Mutations in a minibinder against a Vibrionaceae GNAT family N-acetyltransferase

The binder covers a surface of this GNAT family N-acetyltransferase where strands meet loops and short stretches of helix, and where aromatic side chains lie among acidic ones. The 92-residue binder reaches it through its N-terminal loop and helices 1 and 3. All structures and binding effects described here are computed, not measured, and may be mistaken.

Target sequence: MYSIETAFINHVERLVEIQISAFSNDRQSCGSGPPGYDSSEHQRACLENYFYFVIKGAKEVVGGFYYSVDEERLQLIRLHIEPSYQCQGLGKMVLDYLVKQVSSGFHIELETPTFNTAAHRFYEGMAFTRLKLSTMTQAVSLRIECWSNQLRSHTNV

Starting binder sequence: MFRFSSSKELKDYALRQLKRQISNAFERRLDGTADPEKREKMRRVKEEFVDEARDAIAEVRDSDDEEELDFSIPSVQTSILRRFIRSLRKVQ

The predicted pose of the binder on its target:
Amino acid sequence: MYSIETAFINHVERLVEIQISAFSNDRQSCGSGPPGYDSSEHQRACLENYFYFVIKGAKEVVGGFYYSVDEERLQLIRLHIEPSYQCQGLGKMVLDYLVKQVSSGFHIELETPTFNTAAHRFYEGMAFTRLKLSTMTQAVSLRIECWSNQLRSHTNV
Amino acid sequence: MFRFSSSKELKDYALRQLKRQISNAFERRLDGTADPEKREKMRRVKEEFVDEARDAIAEVRDSDDEEELDFSIPSVQTSILRRFIRSLRKVQ
């Protein structure tokens, strides 16, 4: 039903549309969504600078995510899902995809704003642990370490 | 419909992205390294990993299934970039 596919230039306008919708509460809470969420030019630069993917449903793109890679870490920079498609397991699907791509001892990290309690509950439900509260960015850093058991996952059921 | 006409086009795109990421990681670390001998070693490591990136992307099994390539190619890219960054740290 849903697939993860490489993002290309023709996805940019839809990805901006999704982000404007998905981060509308951030705008109300702190006056803005995250950097470049409403800018096609910024999102084009993200395609060039990061590993960027779309989440595709039967008829349309419904979300996107992008990340960078450092030493022993994959930094998930943004995960955005069209509001009407949220709470349907797409966030988990993305995290499972990322975990399957990395080896043991590699970990996935991200930051999320302190005010976004729904995101905190979601990532903690996925076994992320809190690393640090940043008072300068008002964000929480979270990490999950990828172990061999998690990489193989219990797919035998 | 395919976003590219062949798996070769997708692989070419992926190699360009990986080279860009290698270059970005290289420049960031080169700025923090003053020793001329270490800087030259870092350039050699970069050249080796660009060659390895080319070979590794080319060796990804060709497939008409876009989902299969959309999984396998990013896995290779991530693996190469991670090992490159670790190799640069060992030189620094």
């Amino acid at each position: 039903m849903y697939s993860i596919e490489t993002a290309f230039i023709n996805h940019v306008e839809r990805l901006v549309e999704i982000q404007i919708s998905a981060f509308s509460n951030d705008r109300q809470s702190c006056g803005s969504g995250p950097p470049g969420y409403d800018s096609s030019e910024h999102q084009r630069a993200c395609l060039e600078n990061y590993f960027y993917f779309v989440i595709k449903g039967a008829k349309e793109v419904v979300g996107g995510f992008y990340y960078s890679v450092d030493e022993e870490r994959l930094q998930l920079i943004r995960l955005h899902i069209e509001p009407s498609y949220q709470c349907q397991g797409l966030g988990k699907m993305v995290l499972d995809y990322l975990v399957k791509q990395v080896s043991s001892g590699f970990h996935i990290e991200l930051e999320t704003p302190t005010f976004n309690t729904a995101a905190h509950r979601f990532y903690e439900g996925m076994a992320f642990t809190r690393l640090k509260l940043s008072t300068m960015t008002q964000a929480v850093s979270l990490r999950i370490e990828c172990w061999s058991n998690q990489l193989r996952s219990h797919t035998n059921v | 419909m395919f976003r590219f006409s062949s798996s070769k086009e997708l692989k070419d795109y992926a190699l360009r992205q990986l080279k860009r990421q290698i270059s970005n990681a290289f420049e960031r670390r080169l700025d923090g390294t003053a020793d001329p001998e270490k800087r030259e070693k870092m350039r050699r490591v970069k050249e080796e990993f660009v060659d390895e990136a080319r070979d590794a992307i080319a060796e990804v099994r060709d497939s008409d299934d876009e989902e299969e390539l959309d999984f396998s190619i990013p896995s290779v890219q991530t693996s190469i970039l991670r090992r490159f960054i670790r190799s640069l740290r060992k030189v620094q």

Each trial is compared with the parent sequence, meaning the best design up to that point. Mutations always refer to the binder.

Trial 1 tests P74→L, and the predicted result is a large loss in affinity. In the parent sequence, this helix 3 proline rests against F53 on a strand of the target. The variant cannot be placed on the target with confidence, so its contacts are unknown. Leucine may need more room than the site offers. Proline stays.

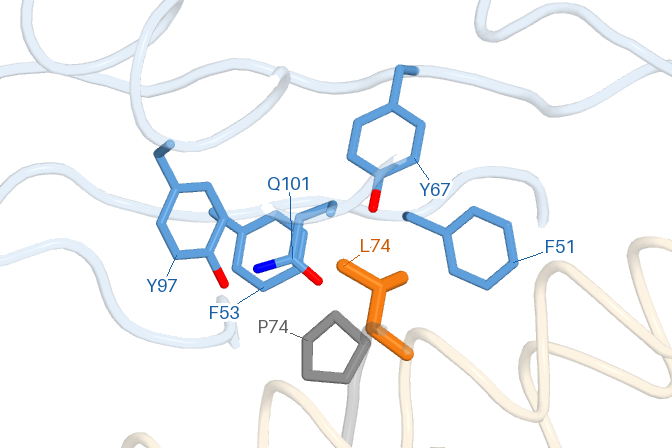
P74→L near target F51, F53, Y67, Y97 and Q101, with the old side chain gray, the new one orange and target residues blue. Here and below, any dashes link polar atoms that lie close in one sampled model; the discussion ignores those that don't recur across predictions.

In trial 2, the Q17→N variant is predicted to perform better than the parent sequence. The glutamine, in helix 1, only grazes target L47 and Y50, whereas asparagine hydrogen bonds to the backbone of target L47, E48 and Y50. Being one methylene shorter, it probably holds its amide at a better distance from that backbone. A salt bridge from binder R29 to target E71 is lost, but the mutation is carried forward.

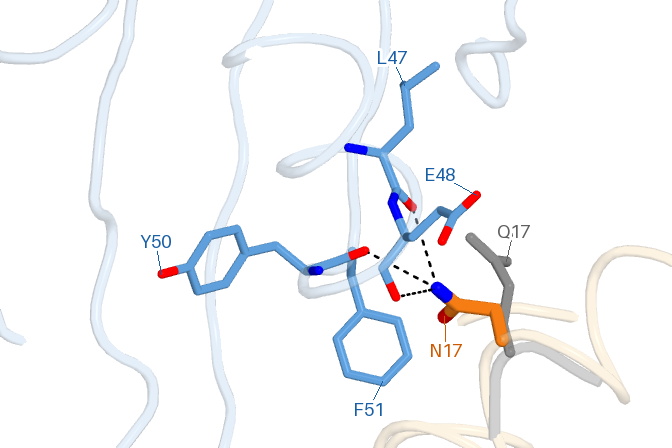
Q17→N beside target L47, E48, Y50 and F51.

After R20→K + S75→N in trial 3, the binder is expected to bind as before. The helix 1 arginine lies against target E48, forming a salt bridge and a hydrogen bond to its backbone, while lysine hardly reaches E48 or N49. In helix 3, position 75 bonds to target Q101 through its own backbone with either side chain. New hydrogen bonds from binder N24 to target N49 and from the binder's F71 backbone to target Q101 may offset the losses. Neither mutation is kept.

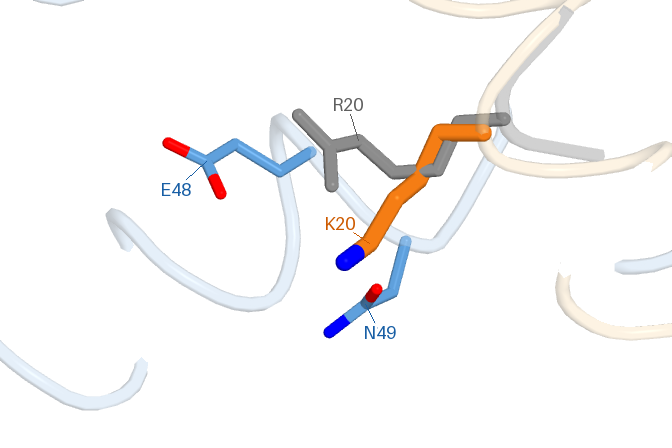
R20→K beside target E48 and N49.

In trial 4, P74→A likely wins on binding against the parent sequence. Alanine keeps the contact with target F53. Elsewhere, binder E67 settles against target S3, while binder D70 loses hydrogen bonds to the target's T6 backbone and Y97. These contacts do not clearly explain the gain. A methyl group may be enough to fill the site, and alanine restores the backbone NH that proline denies a helix. The mutation joins the parent sequence.

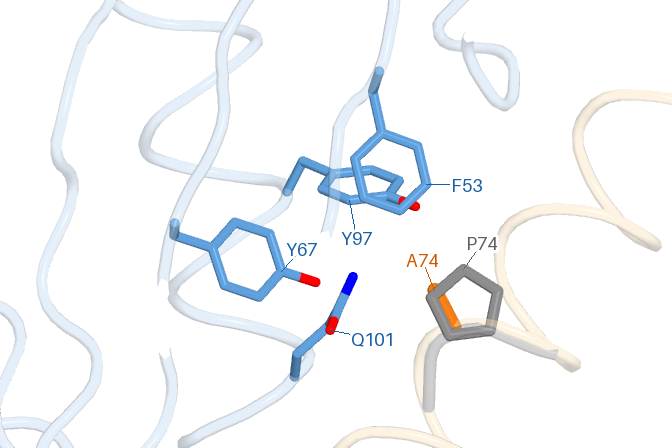
P74→A among target F53, Y67, Y97 and Q101.

Trial 5, A74→G, amounts to a large predicted setback. Without the methyl group, position 74 leaves target F53 and only brushes target Q101. Binder T78 also loses contact with target V69, and binder R20 loses its salt bridge to target E48. Glycine probably leaves a gap and makes the helix more flexible, so the site appears to need a small side chain that still reaches the ring. Alanine is retained.

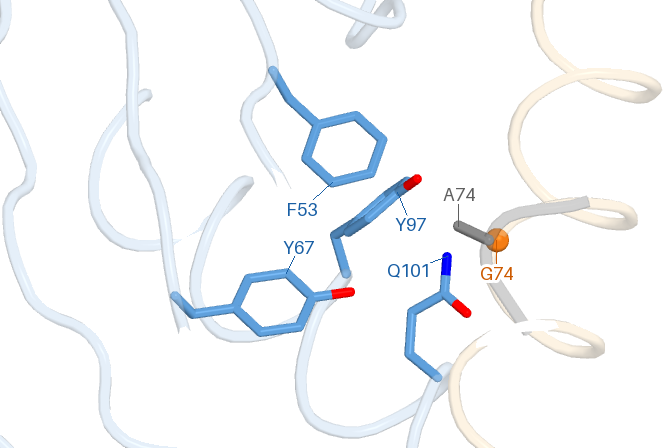
A74→G among target F53, Y67, Y97 and Q101.

The pair F2→A + L10→V in trial 6 seems to help predicted binding. In the N-terminal loop, the phenylalanine's backbone bonds to target N10, while alanine has no lasting contact. In helix 1, leucine only skims target T6, but valine sits against target F8, a suitable partner for a compact hydrophobic group. Binder F4 now meets target N10, and binder E67 and D70 gain hydrogen bonds to the backbone of target I4 and T6, respectively. The credit cannot be divided between the mutations, and both are carried forward.

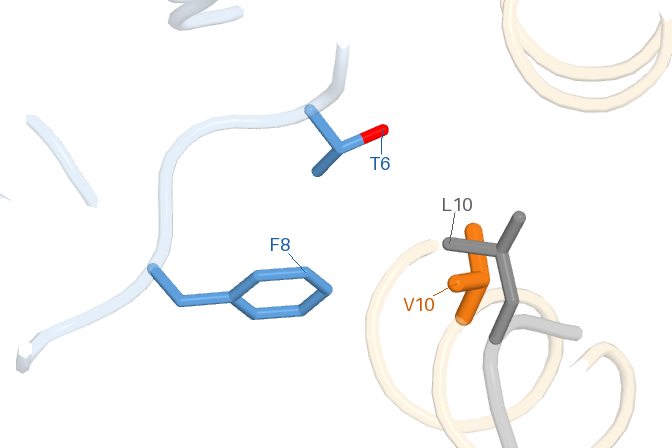
L10→V beside target T6 and F8.

Trial 7 introduces V10→A + Q21→M, with a computed loss in affinity. Alanine gives up valine's contact with target F8. In helix 1, glutamine hydrogen bonds to the backbone of target E48 and N49, while methionine simply lies against target Y50 and F51. Binder N17 also loses its bond to the target's Y50 backbone. Either the missing hydrophobic contact or the missing amide could be responsible, and the pair is discarded.

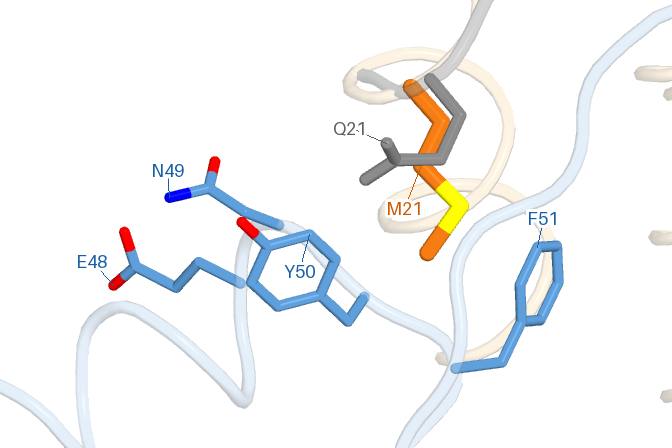
Q21→M beside target E48, N49, Y50 and F51.

In trial 8, the D70→S + I85→V variant is predicted to perform worse than the parent sequence. Both positions are in helix 3. Serine preserves the aspartate's hydrogen bonds to the side chain and backbone of target T6, and also touches target E5. Isoleucine spans target D70 and E71, while the shorter valine reaches only E71. Reduced packing or the exchange of a carboxylate for a hydroxyl could account for the decline. The parent sequence is unchanged.

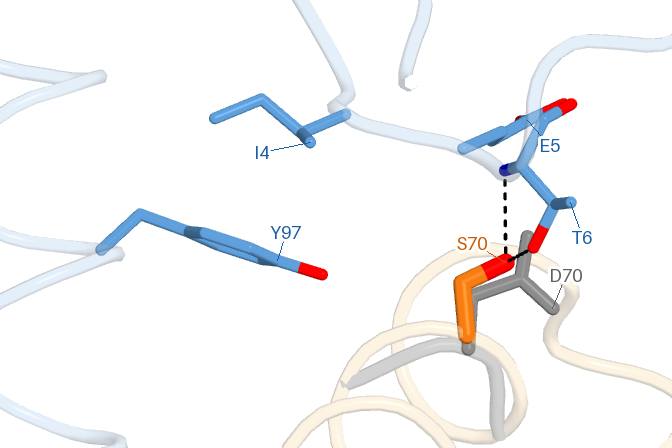
D70→S near target I4, E5, T6 and Y97.

After F4→V + F71→N in trial 9, the binder is expected to bind far more loosely. Binder F4, in the N-terminal loop, rests on target F8 and N10, and binder F71, in helix 3, lies against target Y97, K100 and Q101. No reliable binding arrangement emerges for the variant. Removing both rings takes hydrophobic surface from separate parts of the interface, and a small polar asparagine seems a poor substitute against the target's helix. Both phenylalanines stay.

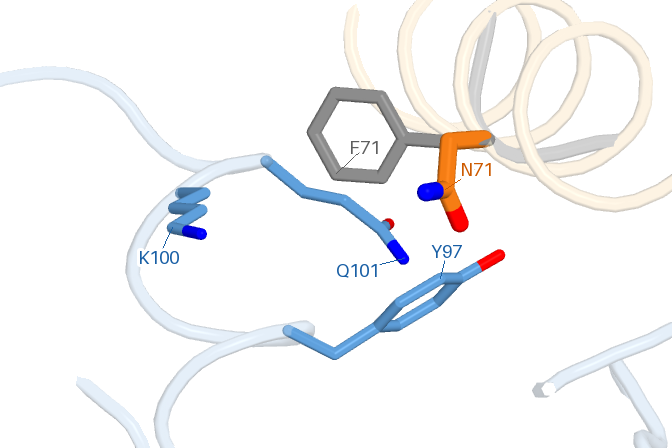
F71→N near target Y97, K100 and Q101, with the variant laid onto the earlier design's pose.

In trial 10, Y13→N + D70→Y likely loses on binding by a wide margin. The helix 1 tyrosine covers target T6 and F8 and bonds to the backbone of target A7 and L47, while asparagine keeps only the F8 contact. At position 70, tyrosine lies on target E5 and T6 without the aspartate's hydrogen bonds. Polar contacts disappear at both positions, so neither can be singled out, and the variant is dropped.

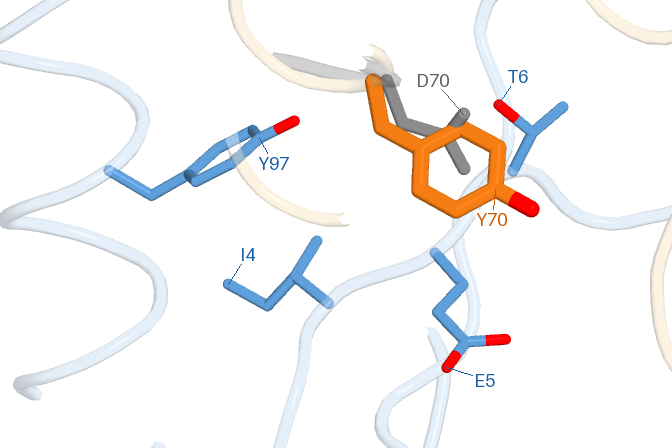
D70→Y near target I4, E5, T6 and Y97.

Trial 11, F4→I + E66→D, comes out as a neutral change in the prediction. Isoleucine loses the ring's contacts with target F8 and N10. In helix 3, aspartate leaves a negative charge close to target E5, just as glutamate does. The ring at position 4 thus appears dispensable, which points to F71→N as the likelier problem in trial 9, although that mutation is not tested alone. The parent sequence stands.

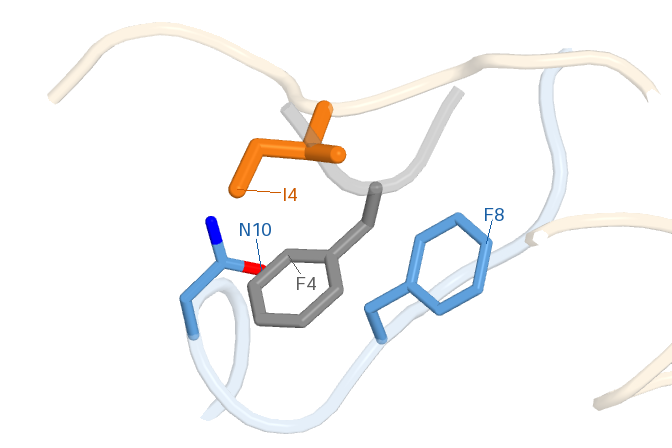
F4→I beside target F8 and N10.

In trial 12, D70→M seems to hurt predicted binding severely. Methionine touches target E5 and T6 but cannot reproduce the aspartate's hydrogen bonds to T6. This single mutation suggests that a short polar group matters more here than added packing, even though the aspartate sits near the acidic target E5. Aspartate is retained.

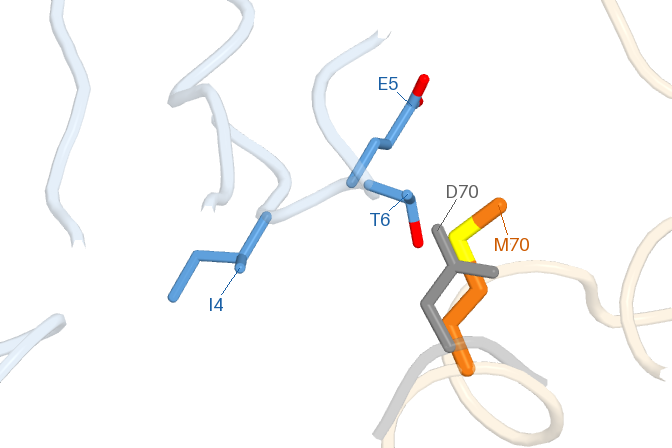
D70→M near target I4, E5 and T6.

Trial 13 combines D70→S + A74→Q and gives a large computed loss in affinity. Serine again keeps the bonds to target T6. Where alanine meets only target F53, glutamine also reaches target Y67, Y97 and Q101 and hydrogen bonds to them. However, binder N17, E67 and T78 lose contacts with target F51, I4 and V69, respectively. The drop exceeds that of trial 8, which shares D70→S, so the bulk of glutamine may be unseating the binder despite its extra bonds. Neither mutation is adopted.

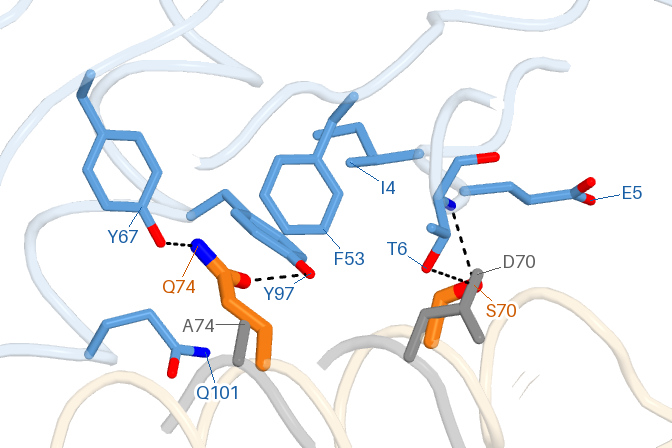
D70→S + A74→Q near target I4, E5, T6, F53, Y67, Y97 and Q101.

In trial 14, the S5→L + E67→S variant is predicted to outperform the parent sequence. Serine 5, in the binder's N-terminal loop, has no persistent contact, while leucine reaches the ring of target F8. In helix 3, serine 67 gives up glutamate's contact with target S3 but keeps the hydrogen bond to the target's I4 backbone. Added hydrophobic cover and less negative charge near target E5 are both plausible contributors. The pair is carried forward.

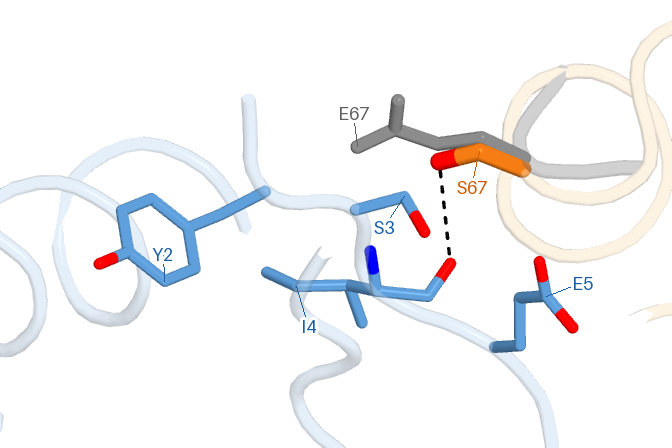
E67→S beside target Y2, S3, I4 and E5.

After V10→M + Y13→H in trial 15, the binder is expected to bind much more loosely. Valine by now only lightly touches target T6 and F8, and methionine makes no stable contact. Histidine stays on target F8 but lacks tyrosine's contact with T6 and its bond to the A7 backbone. Binder M1 and S67 also lose hydrogen bonds to target K56 and I4, respectively, suggesting a wider disturbance. The variant is set aside.

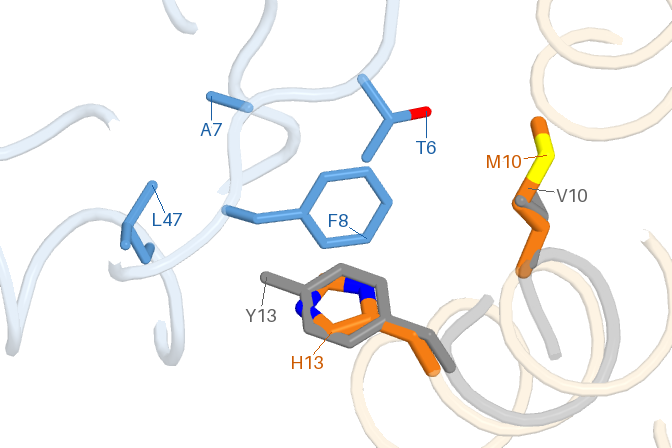
V10→M + Y13→H near target T6, A7, F8 and L47.

In trial 16, G32→R likely ties with the parent sequence on binding. Neither residue at this helix 1 position makes lasting contact with the target, so the added positive charge apparently finds no partner. Glycine stays.

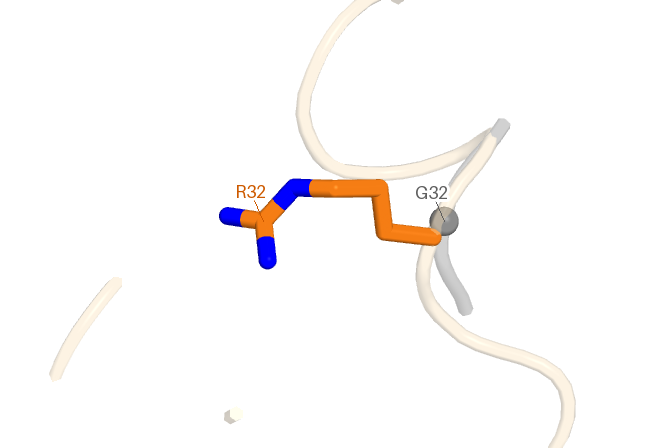
G32→R, with no target residue close enough to be drawn.

Trial 17, D70→G, is a large predicted setback. The aspartate's contact with target E5 and its hydrogen bonds to target T6 vanish, leaving only faint contact with target T6, F53 and Y97. Binder M1 also comes away from target K56 and E60. As with methionine, the missing bonds to T6 are a likely cause, and glycine may further loosen the helix. Aspartate stays.

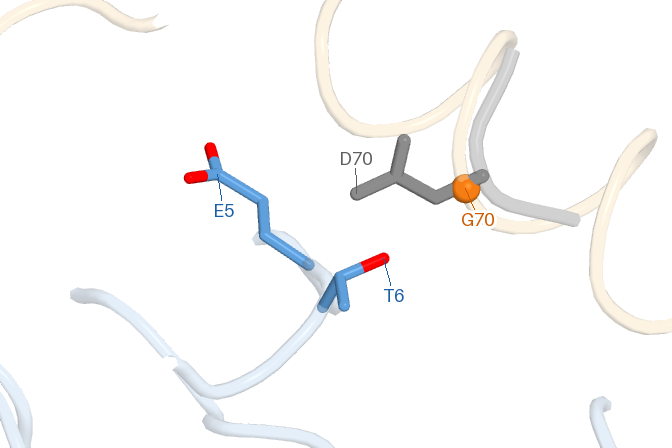
D70→G beside target E5 and T6.

In trial 18, Y13→H + S72→R seems not to matter for predicted binding. Histidine again keeps only target F8, while binder N17 gains bonds to the backbone of target L47 and E48. Position 72, in helix 3, has no sustained contact with either side chain. Histidine is tolerated in this pairing, which makes V10→M the more probable source of the loss in trial 15, though neither is isolated. The pair is not kept.

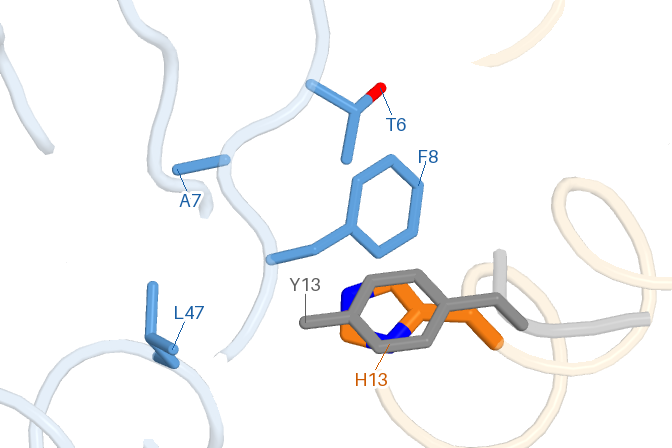
Y13→H beside target T6, A7, F8 and L47.

The best design overall comes from trial 14 and carries F2→A + S5→L + L10→V + Q17→N + E67→S + P74→A. It is predicted to bind far better than the starting binder, with a confidently modelled interface.

Final binder sequence: MARFLSSKEVKDYALRNLKRQISNAFERRLDGTADPEKREKMRRVKEEFVDEARDAIAEVRDSDDESELDFSIASVQTSILRRFIRSLRKVQ

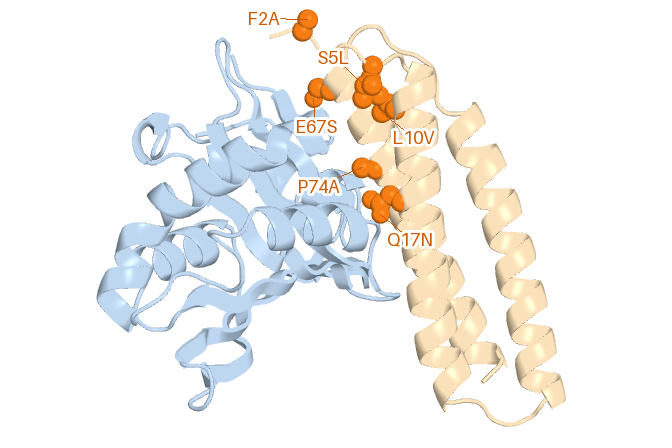
The whole final complex, with the target pale blue, the binder pale orange and side chains that differ from the start as orange spheres.

The predictions favor a close fit of helix 3 against the target's strands. Binder position 74 does best as alanine against target F53, and position 70 as aspartate hydrogen bonded to target T6. In helix 1, they favor asparagine at 17 for bonding to the target backbone around Y50. Paired mutations give weaker support to phenylalanine at 71 against target Y97, K100 and Q101, glutamine at 21 near target E48, and serine at 67 by target I4. They likewise suggest surrounding target F8 with leucine at 5, valine at 10 and a ring at 13. Binder R82, R86 and R89 complement the acidic target E71 and E72, but are never varied.

The predictions disfavor glycine or longer side chains at 74, residues at 70 that give up the bonds to target T6, and probably methionine at 10 or asparagine at 71. Arginine added away from the interface brings no computed benefit, and extra contacts at one position appear not to pay when the rest of the binder loses its fit.